# Substitutions in a minibinder against a Tubulinosematidae protein

The target was the ribosomal protein eL8/eL30/eS12/Gadd45 domain-containing protein from Tubulinosematidae.

Target sequence: MSEEQSSLNLALSQVFSVAKGHNQLVVGFRQVASILQREKPKFVCIAKDMESQANSILLALCKKSEIPVIYIETRKELASLAGKGGKIGVIALKDFVFATTGRSFISNLLKDMTLSNQ

Starting minibinder, 72 residues: NNEVSDKEWKKTLKNIFFAVLDALLEQGKITKKQKKKKEKVVKKLLKEMKFSDEEEEEIKEFPYMLKKILKQ

Folding the sequences together gives this model.
Amino acid sequence: MSEEQSSLNLALSQVFSVAKGHNQLVVGFRQVASILQREKPKFVCIAKDMESQANSILLALCKKSEIPVIYIETRKELASLAGKGGKIGVIALKDFVFATTGRSFISNLLKDMTLSNQ
Amino acid sequence: NNEVSDKEWKKTLKNIFFAVLDALLEQGKITKKQKKKKEKVVKKLLKEMKFSDEEEEEIKEFPYMLKKILKQ
């Protein structure tokens, strides 16, 4: 695991923990796909090993609403970042709630991703 | 909270599949007549759909349904 991936994982773990405590973390395919119909979360994490058609639809929904996507390698890793066992294919963050080091890291990452894609 | 009822999930799936069909029509991959036929398949599949408490089984239903819709 690279230093950049370790820093991202630490930031996501922190941000997910805060969001979870304030009902701002949305977990699961059904749940995330449904909120994308009516809300604009701050970003969505998708596990690369989630079923490919479900992955593609989530990505398309995110692009349509201009929602940033962060990829995590596996569903097991994504579940761990949310402090859960098992496997989770997708998580959405509705709001950061607090100014944290993790929030700052992710916000800069998302800005860099947007600039790189232009 | 963020729980999604079976009824709300059916509505979400219908909207997603209809959006896919709209995209295919816009891309010229299907005709308006074909889109209407496929919309009927979507409604039938959702009416007959059985829900699972396990996300892994529910996610597996998605490619199956999409395959059936696109074959028609």

All structures here were predicted, and every change in binding was a computer model's judgment of those structures rather than a measurement.

## The binder's loops and helices around target F29 and R30

The first variant, S5A with F51W, underperformed the starting design in silico by a wide margin. Both positions lay in binder loops and had only grazed target R30. Afterward the binder could not be placed reliably on the target, so there were no new contacts to inspect. The larger tryptophan may have been hard to accommodate, but such light original contacts did not explain so large a loss.

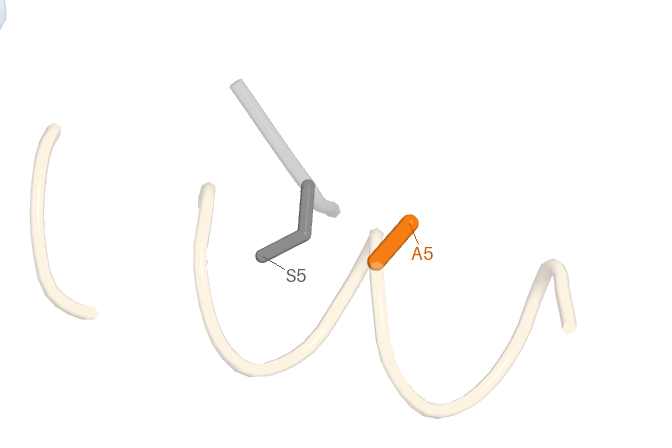
Close-up of S5A, with the old side chain gray and the new one orange; target residues, blue in close-ups, are too distant to appear here. These views use one predicted model apiece and draw its polar contacts as dashes; the text follows the consensus of the predictions, so the two can differ.

T12H with E55Q was expected to hurt binding. In the binder's first helix, T12 had rested against target A33, S34 and Q37 and hydrogen-bonded to S34. In its third helix, E55 had met target G28 and hydrogen-bonded to the backbone of F29. The variant's placement was uncertain. Histidine might have crowded the threonine site, or neutral glutamine might have been a poorer partner for a backbone NH than glutamate.

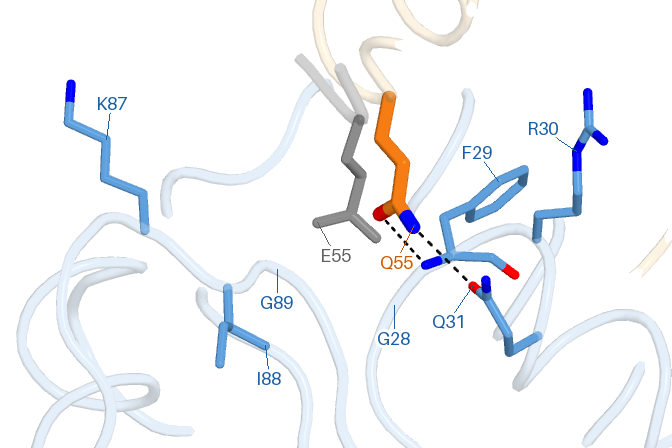
E55Q beside target G28, F29, R30, I88 and G89.

The combination of D6A and V20Y, both in the first helix, also underperformed in silico. Binder D6 had formed a salt bridge with target R30, while binder V20 had just reached target I57. No dependable complex emerged. Alanine could not preserve the charge pair, a plausible cost, although the bulk of tyrosine could also have contributed.

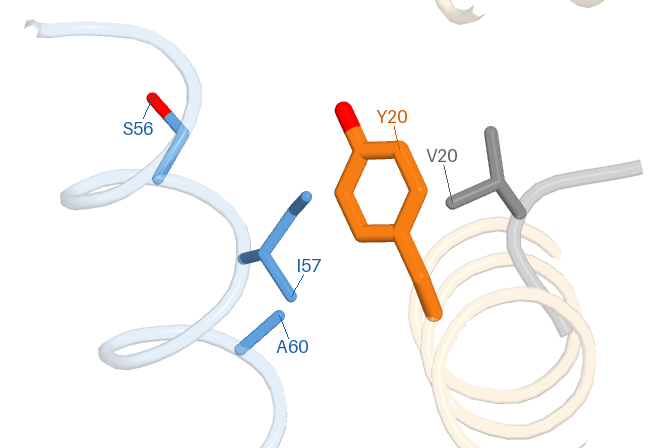
V20Y near target S56, I57 and A60.

W9S with P63Y was expected to hurt severely. From the first helix, W9 had covered target F29, R30 and A33, and from the third, P63 had lain against target E51 and Q53. Serine removed a broad aromatic surface, while tyrosine put a large ring in place of a compact one. Either might explain why the prediction no longer settled on a binding arrangement.

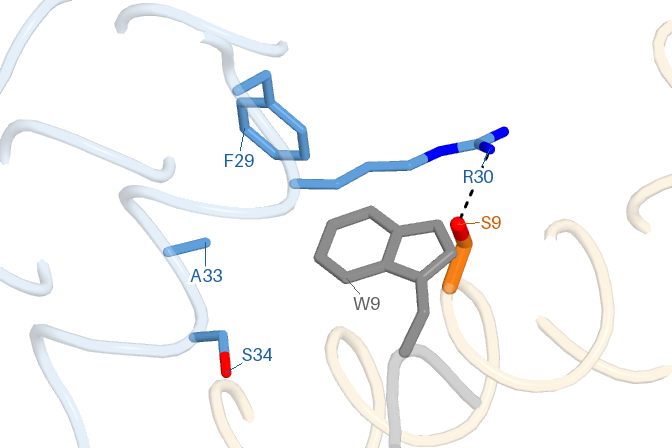
W9S with target F29, R30, A33 and S34.

E58D, alone in the third helix, outperformed the starting design in silico and became the running best. Binder E58 had made a salt bridge with target R30, whereas the shorter aspartate simply lay against that arginine. Hydrogen bonds appeared elsewhere: from the binder's N1 backbone to target R38, from binder N2 to the backbone of target N23, and from binder E55 to the backbone of target G89. Shortening the side chain while keeping its charge may have let the whole binder seat differently.

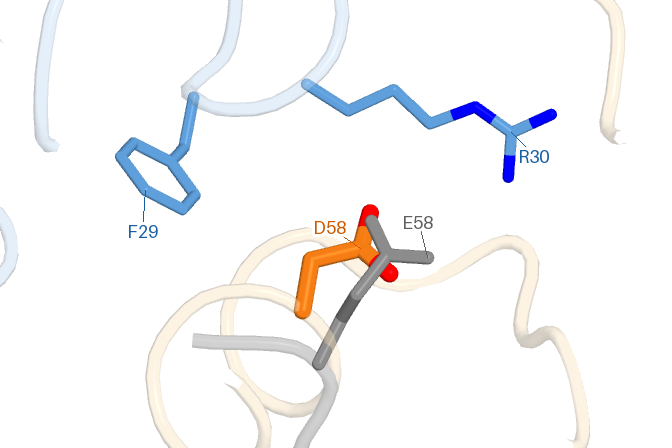
E58D next to target F29 and R30.

Added to that design, V4H and D6S underperformed badly in silico. In the binder's N-terminal loop, V4 had fitted against target Q31 and S34 while its backbone hydrogen-bonded to target R30, the salt-bridge partner of binder D6. The variant had no trustworthy placement. Serine gave up the charge and histidine may have displaced the loop, so both could have disturbed the hold on the same arginine.

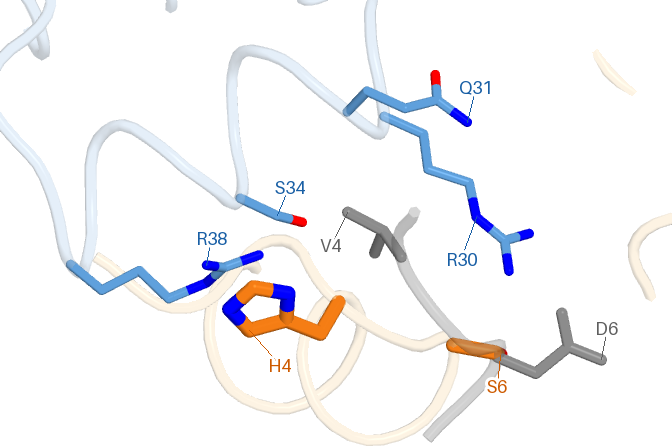
V4H and D6S, laid onto the earlier design's pose, with target R30, Q31, S34 and R38.

## The first helix and its neighbors at the interface

K10R was expected to hurt, despite preserving the positive charge. Neither lysine nor arginine at this first-helix position kept a consistent contact with the target. Elsewhere, the binder's N1 backbone lost its hydrogen bond to target R38, and binder P63 lost contact with target Q53. The effect was presumably indirect, since nothing at position 10 itself accounted for it.

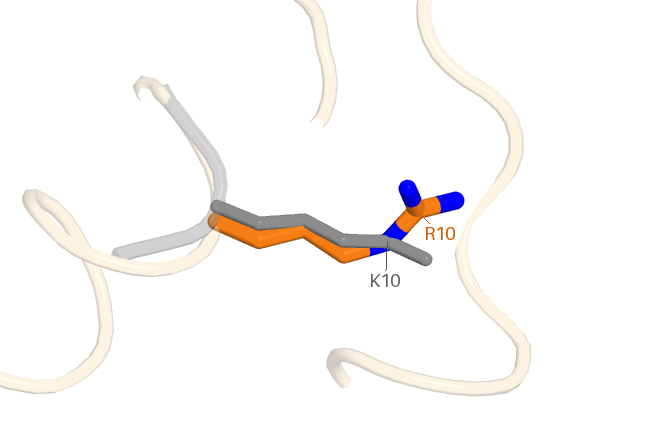
K10R, with no target residue near enough to draw.

A23D, farther along the same helix, underperformed the running best in silico. The position made no lasting contact with the target before or after the substitution. Aspartate generally favors a helix less than alanine does, but the contacts offered no explanation for the result.

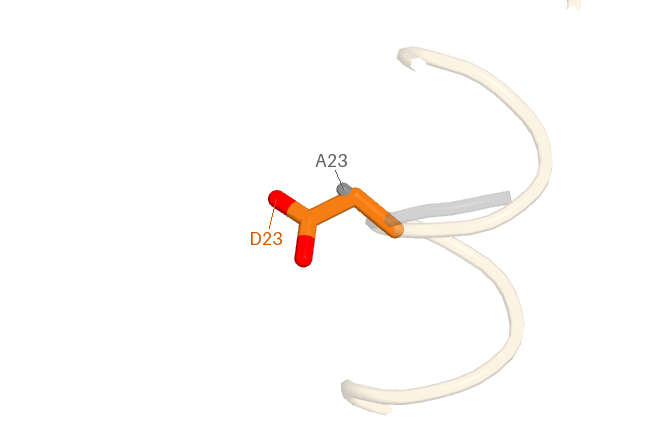
A23D, with no target residue within drawing range.

Together, E3Y and T12V were expected to hurt greatly. Binder loop residue E3 had brushed target R38, and tyrosine found no regular partner. Valine at binder position 12 kept contact with target A33 and S34 and added Q37, but had no hydroxyl for the hydrogen bond to S34. Binder N1 and N2 also lost their hydrogen bonds to target R38, N23 and K94. These polar losses may have outweighed a new salt bridge between binder D58 and target R30.

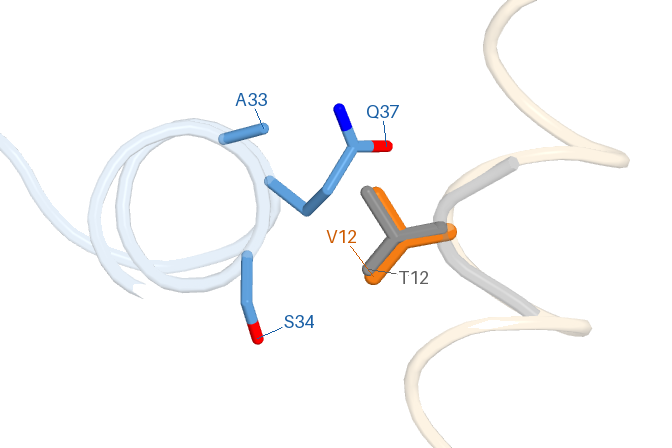
T12V against target A33, S34 and Q37.

The variant carrying E8K and I59K fell far below the running best in silico. Binder E8 had formed a salt bridge with target R38, and I59, in the third helix, had nestled against target F29 and M50. No reliable arrangement was predicted. Each lysine had a plausible cost: one put a positive charge near an arginine, and the other brought charge to a hydrophobic patch.

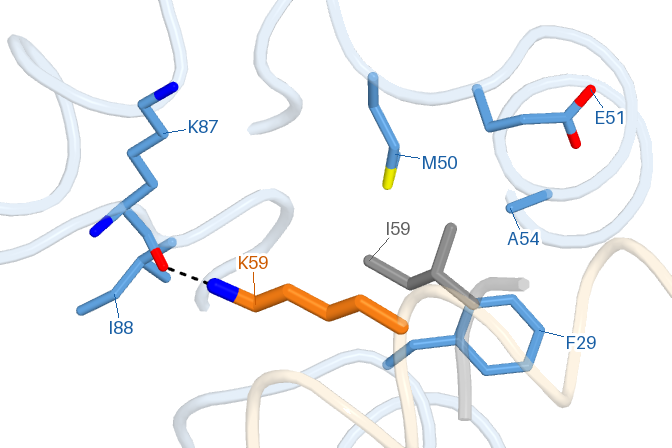
I59K among target F29, M50, E51, A54, K87 and I88.

Pairing E3Y with L66Q likewise underperformed heavily in silico. Binder E3 had only a glancing contact with target R38, as did the third helix's L66 with target Q53, yet the variant could not be positioned with confidence. Those contacts left the loss unexplained. E3Y had now appeared in two poor variants, but neither separated it from its companion.

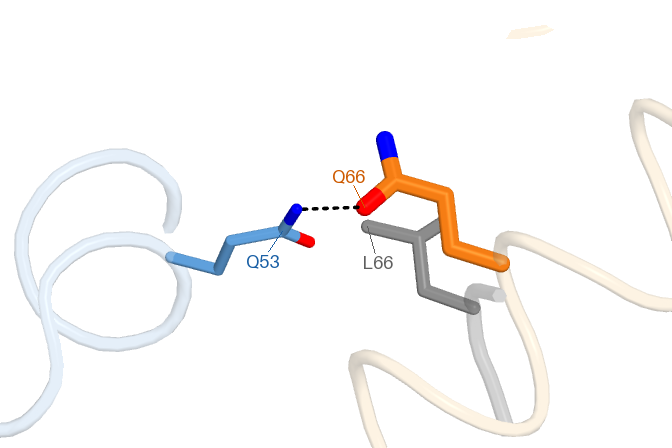
L66Q beside target Q53.

W9D with P63K was expected to hurt a great deal. Both new residues made salt bridges, binder D9 with target R30 and binder K63 with target E51, and D9 also hydrogen-bonded to target S34. However, the tryptophan's contacts with target F29 and A33 vanished, as did the proline's with target Q53, and the binder's N-terminus lost contacts with target N23, V26 and R38. Charge pairs compete with water, and here they apparently could not repay the lost packing and hydrogen bonds.

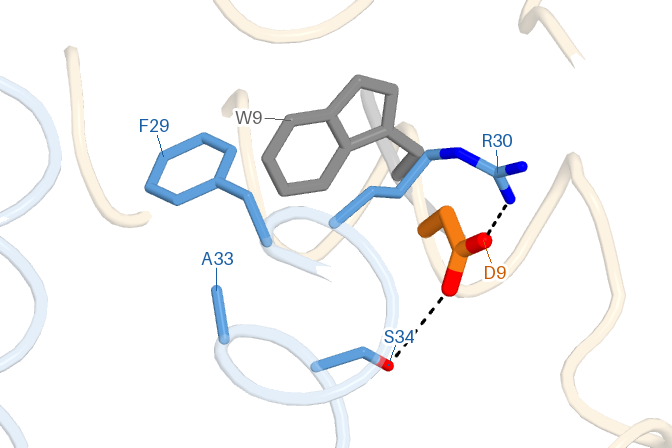
W9D facing target F29, R30, A33 and S34.

Introducing T12Y and D58W also underperformed by a large margin in silico. Binder Y12 touched target S34 and Q37 but gave up the A33 contact and the S34 hydrogen bond. Binder W58 reached target F29 as well as R30, though without a negative charge. Among other changes, the salt bridge from binder E8 to target R38 disappeared, suggesting that the larger rings had shifted the surrounding interface.

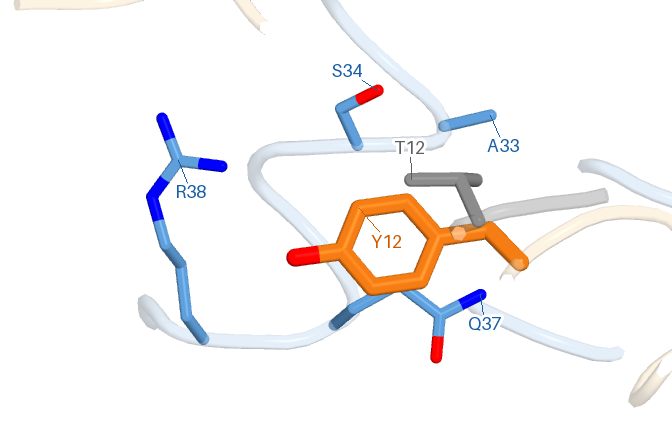
T12Y with target A33, S34, Q37 and R38.

## The binder's loops and the charges near target R30

A23D with E54T outperformed the running best in silico, and both were carried forward alongside E58D. Neither position held a steady target contact before or after. Binder D58 gained a salt bridge with target R30, while the backbones of binder N1 and V4 lost hydrogen bonds to target R38 and R30, respectively.

Because A23D alone had underperformed in the same background, the difference pointed to the loop substitution E54T, acting independently or together with D23. The mechanism remained unclear, since the same salt bridge had also appeared in poor variants.

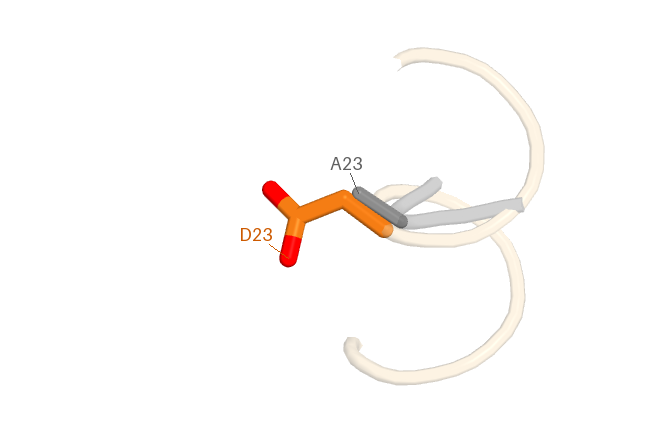
A23D in the variant that also carried E54T, with no target residue close enough to show.

On this new background, N2S with D58K was expected to hurt sharply. Binder N2 had lain against target V26 and hydrogen-bonded to target K94 and the backbones of N23 and L25. Binder D58 had been paired with target R30. The resulting complex was too uncertain to read. Serine may have been too short to sustain the asparagine's network, and lysine probably turned attraction to the arginine into repulsion.

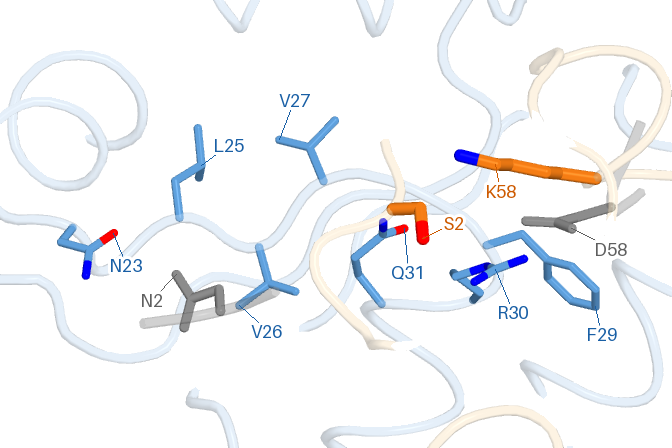
N2S and D58K, laid onto the earlier design's pose, with target residues including N23, L25, V26 and R30.

## The hydrophobic surface around target F29 and I57

I16M, a single substitution in the first helix, greatly underperformed in silico. Isoleucine had contacted target I57 and L61, and methionine kept both while extending to target F29 and A33. Nearby, binder N15, F17 and A19 gained contacts with target Q37, I57 and A60, respectively. Binder N2, however, lost its hold on target L25, V26 and K94. The longer, more flexible side chain may have shifted the helix at the expense of the N-terminal loop, so that local gains came with a worse overall fit.

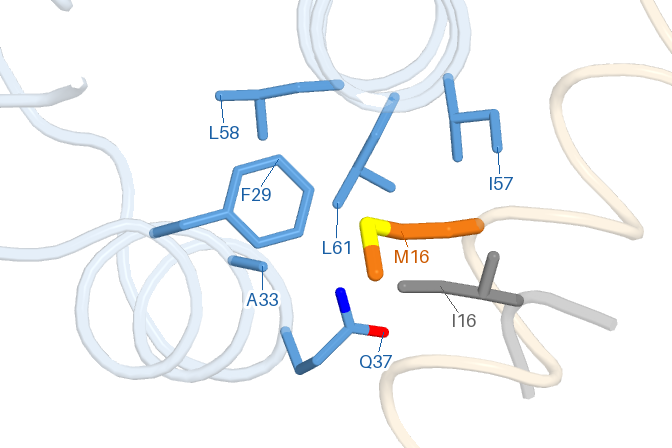
I16M amid target F29, A33, Q37, I57, L58 and L61.

E56L and F62A, both in the third helix, were expected to hurt substantially. Binder E56 had only skimmed target R75, but binder F62 had spread across target F29, Q53, A54 and I57. No convincing placement remained. Removing the ring from that largely hydrophobic surface seemed the likelier cause, although this variant did not isolate it.

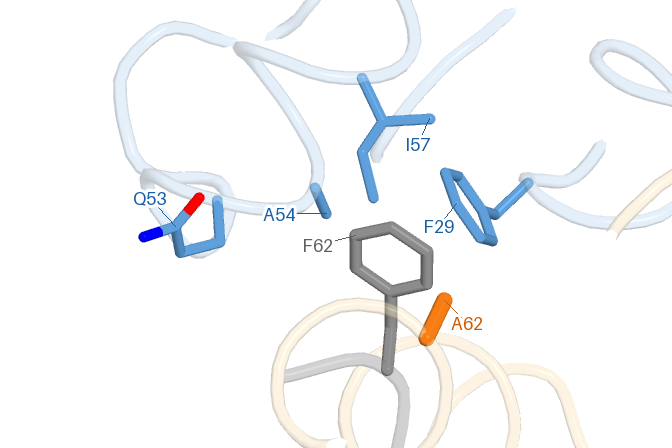
F62A opposite target F29, Q53, A54 and I57.

D6S with F62Y trailed the running best by a long way in silico, and its position on the target was unresolved. Tyrosine kept the ring at binder position 62 but added a hydroxyl, which might have been costly to bury near target F29 and I57. Serine again removed the charge that paired binder D6 with target R30, so the result did not establish that tyrosine itself was unsuitable.

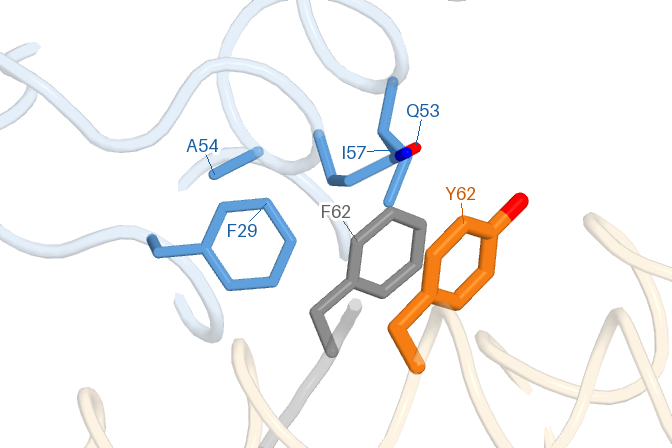
F62Y with target F29, Q53, A54 and I57.

I59V with P63V was expected to help, and both substitutions were kept. Binder I59 had contacted target F29 and M50, whereas the smaller valine met F29, E51 and A54. Binder V63 retained the proline's contact with target E51 but not Q53, and binder W9 lost contact with target A33. Valine at 59 preserved the hydrophobic character that lysine had removed. At 63 it restored a backbone NH without the reach of tyrosine or lysine, perhaps letting the helix sit more comfortably. Either change, or both, could have supplied the gain.

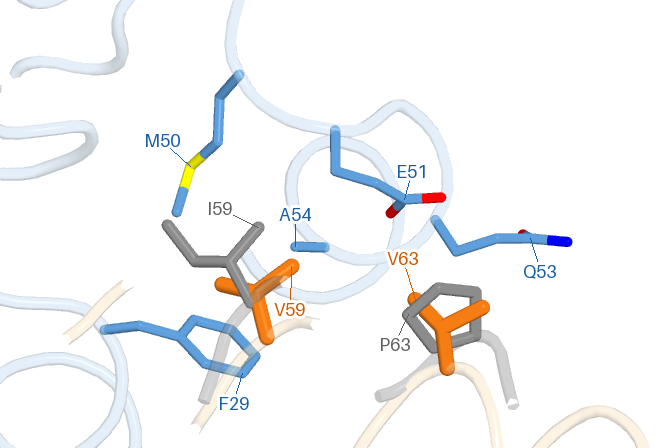
I59V and P63V beside target F29, M50, E51, Q53 and A54.

## The interface as a whole

The best design overall carried A23D, E54T, E58D, I59V and P63V. It far outperformed the starting design in silico, and its interface was predicted with confidence.

Final sequence: NNEVSDKEWKKTLKNIFFAVLDDLLEQGKITKKQKKKKEKVVKKLLKEMKFSDTEEEDVKEFVYMLKKILKQ

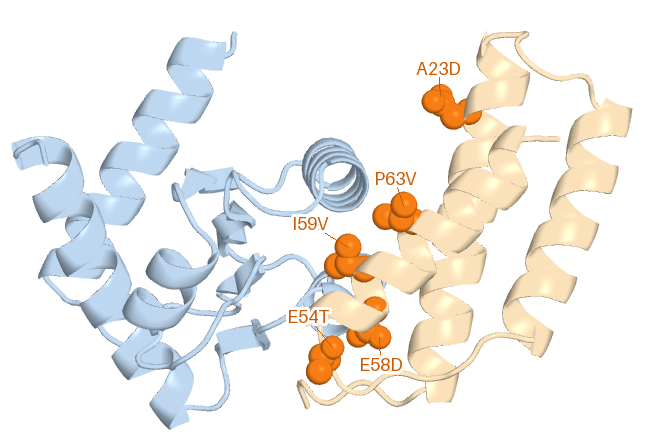
The whole final complex, with the target pale blue, the binder pale orange and the side chains that differ from the start as orange spheres.

The predictions favored a binder that covered the target's hydrophobic surface with closely fitted side chains. Aromatic W9 and F62 and compact V59 on the binder gathered around target F29, while binder I16 met target I57 and L61. A small nonpolar residue at binder position 63 suited the edge beside target E51.

Around that surface, they favored acidic binder residues facing the target's arginines: D6 and the short D58 at target R30, and E8 at target R38. Hydrogen bonds completed the fit, from binder T12 to target S34, from binder E55 to the backbones of target F29 and G89, and from binder N2 to target N23, L25 and K94. Binder V4 tucked against target Q31 and S34, and its backbone, like that of binder S52, bonded to target R30.

Most of these preferences were inferred from paired substitutions, with the most direct interface evidence supporting aspartate over glutamate at binder position 58 and isoleucine over methionine at 16. The predictions disfavored variants that neutralized or reversed the arginine-facing acids, stripped the rings from binder positions 9 or 62, put charge at 59, or replaced the small hydroxyl-bearing side chain at 12. They also disfavored extra packing that came at the cost of binder N2's hydrogen bonds.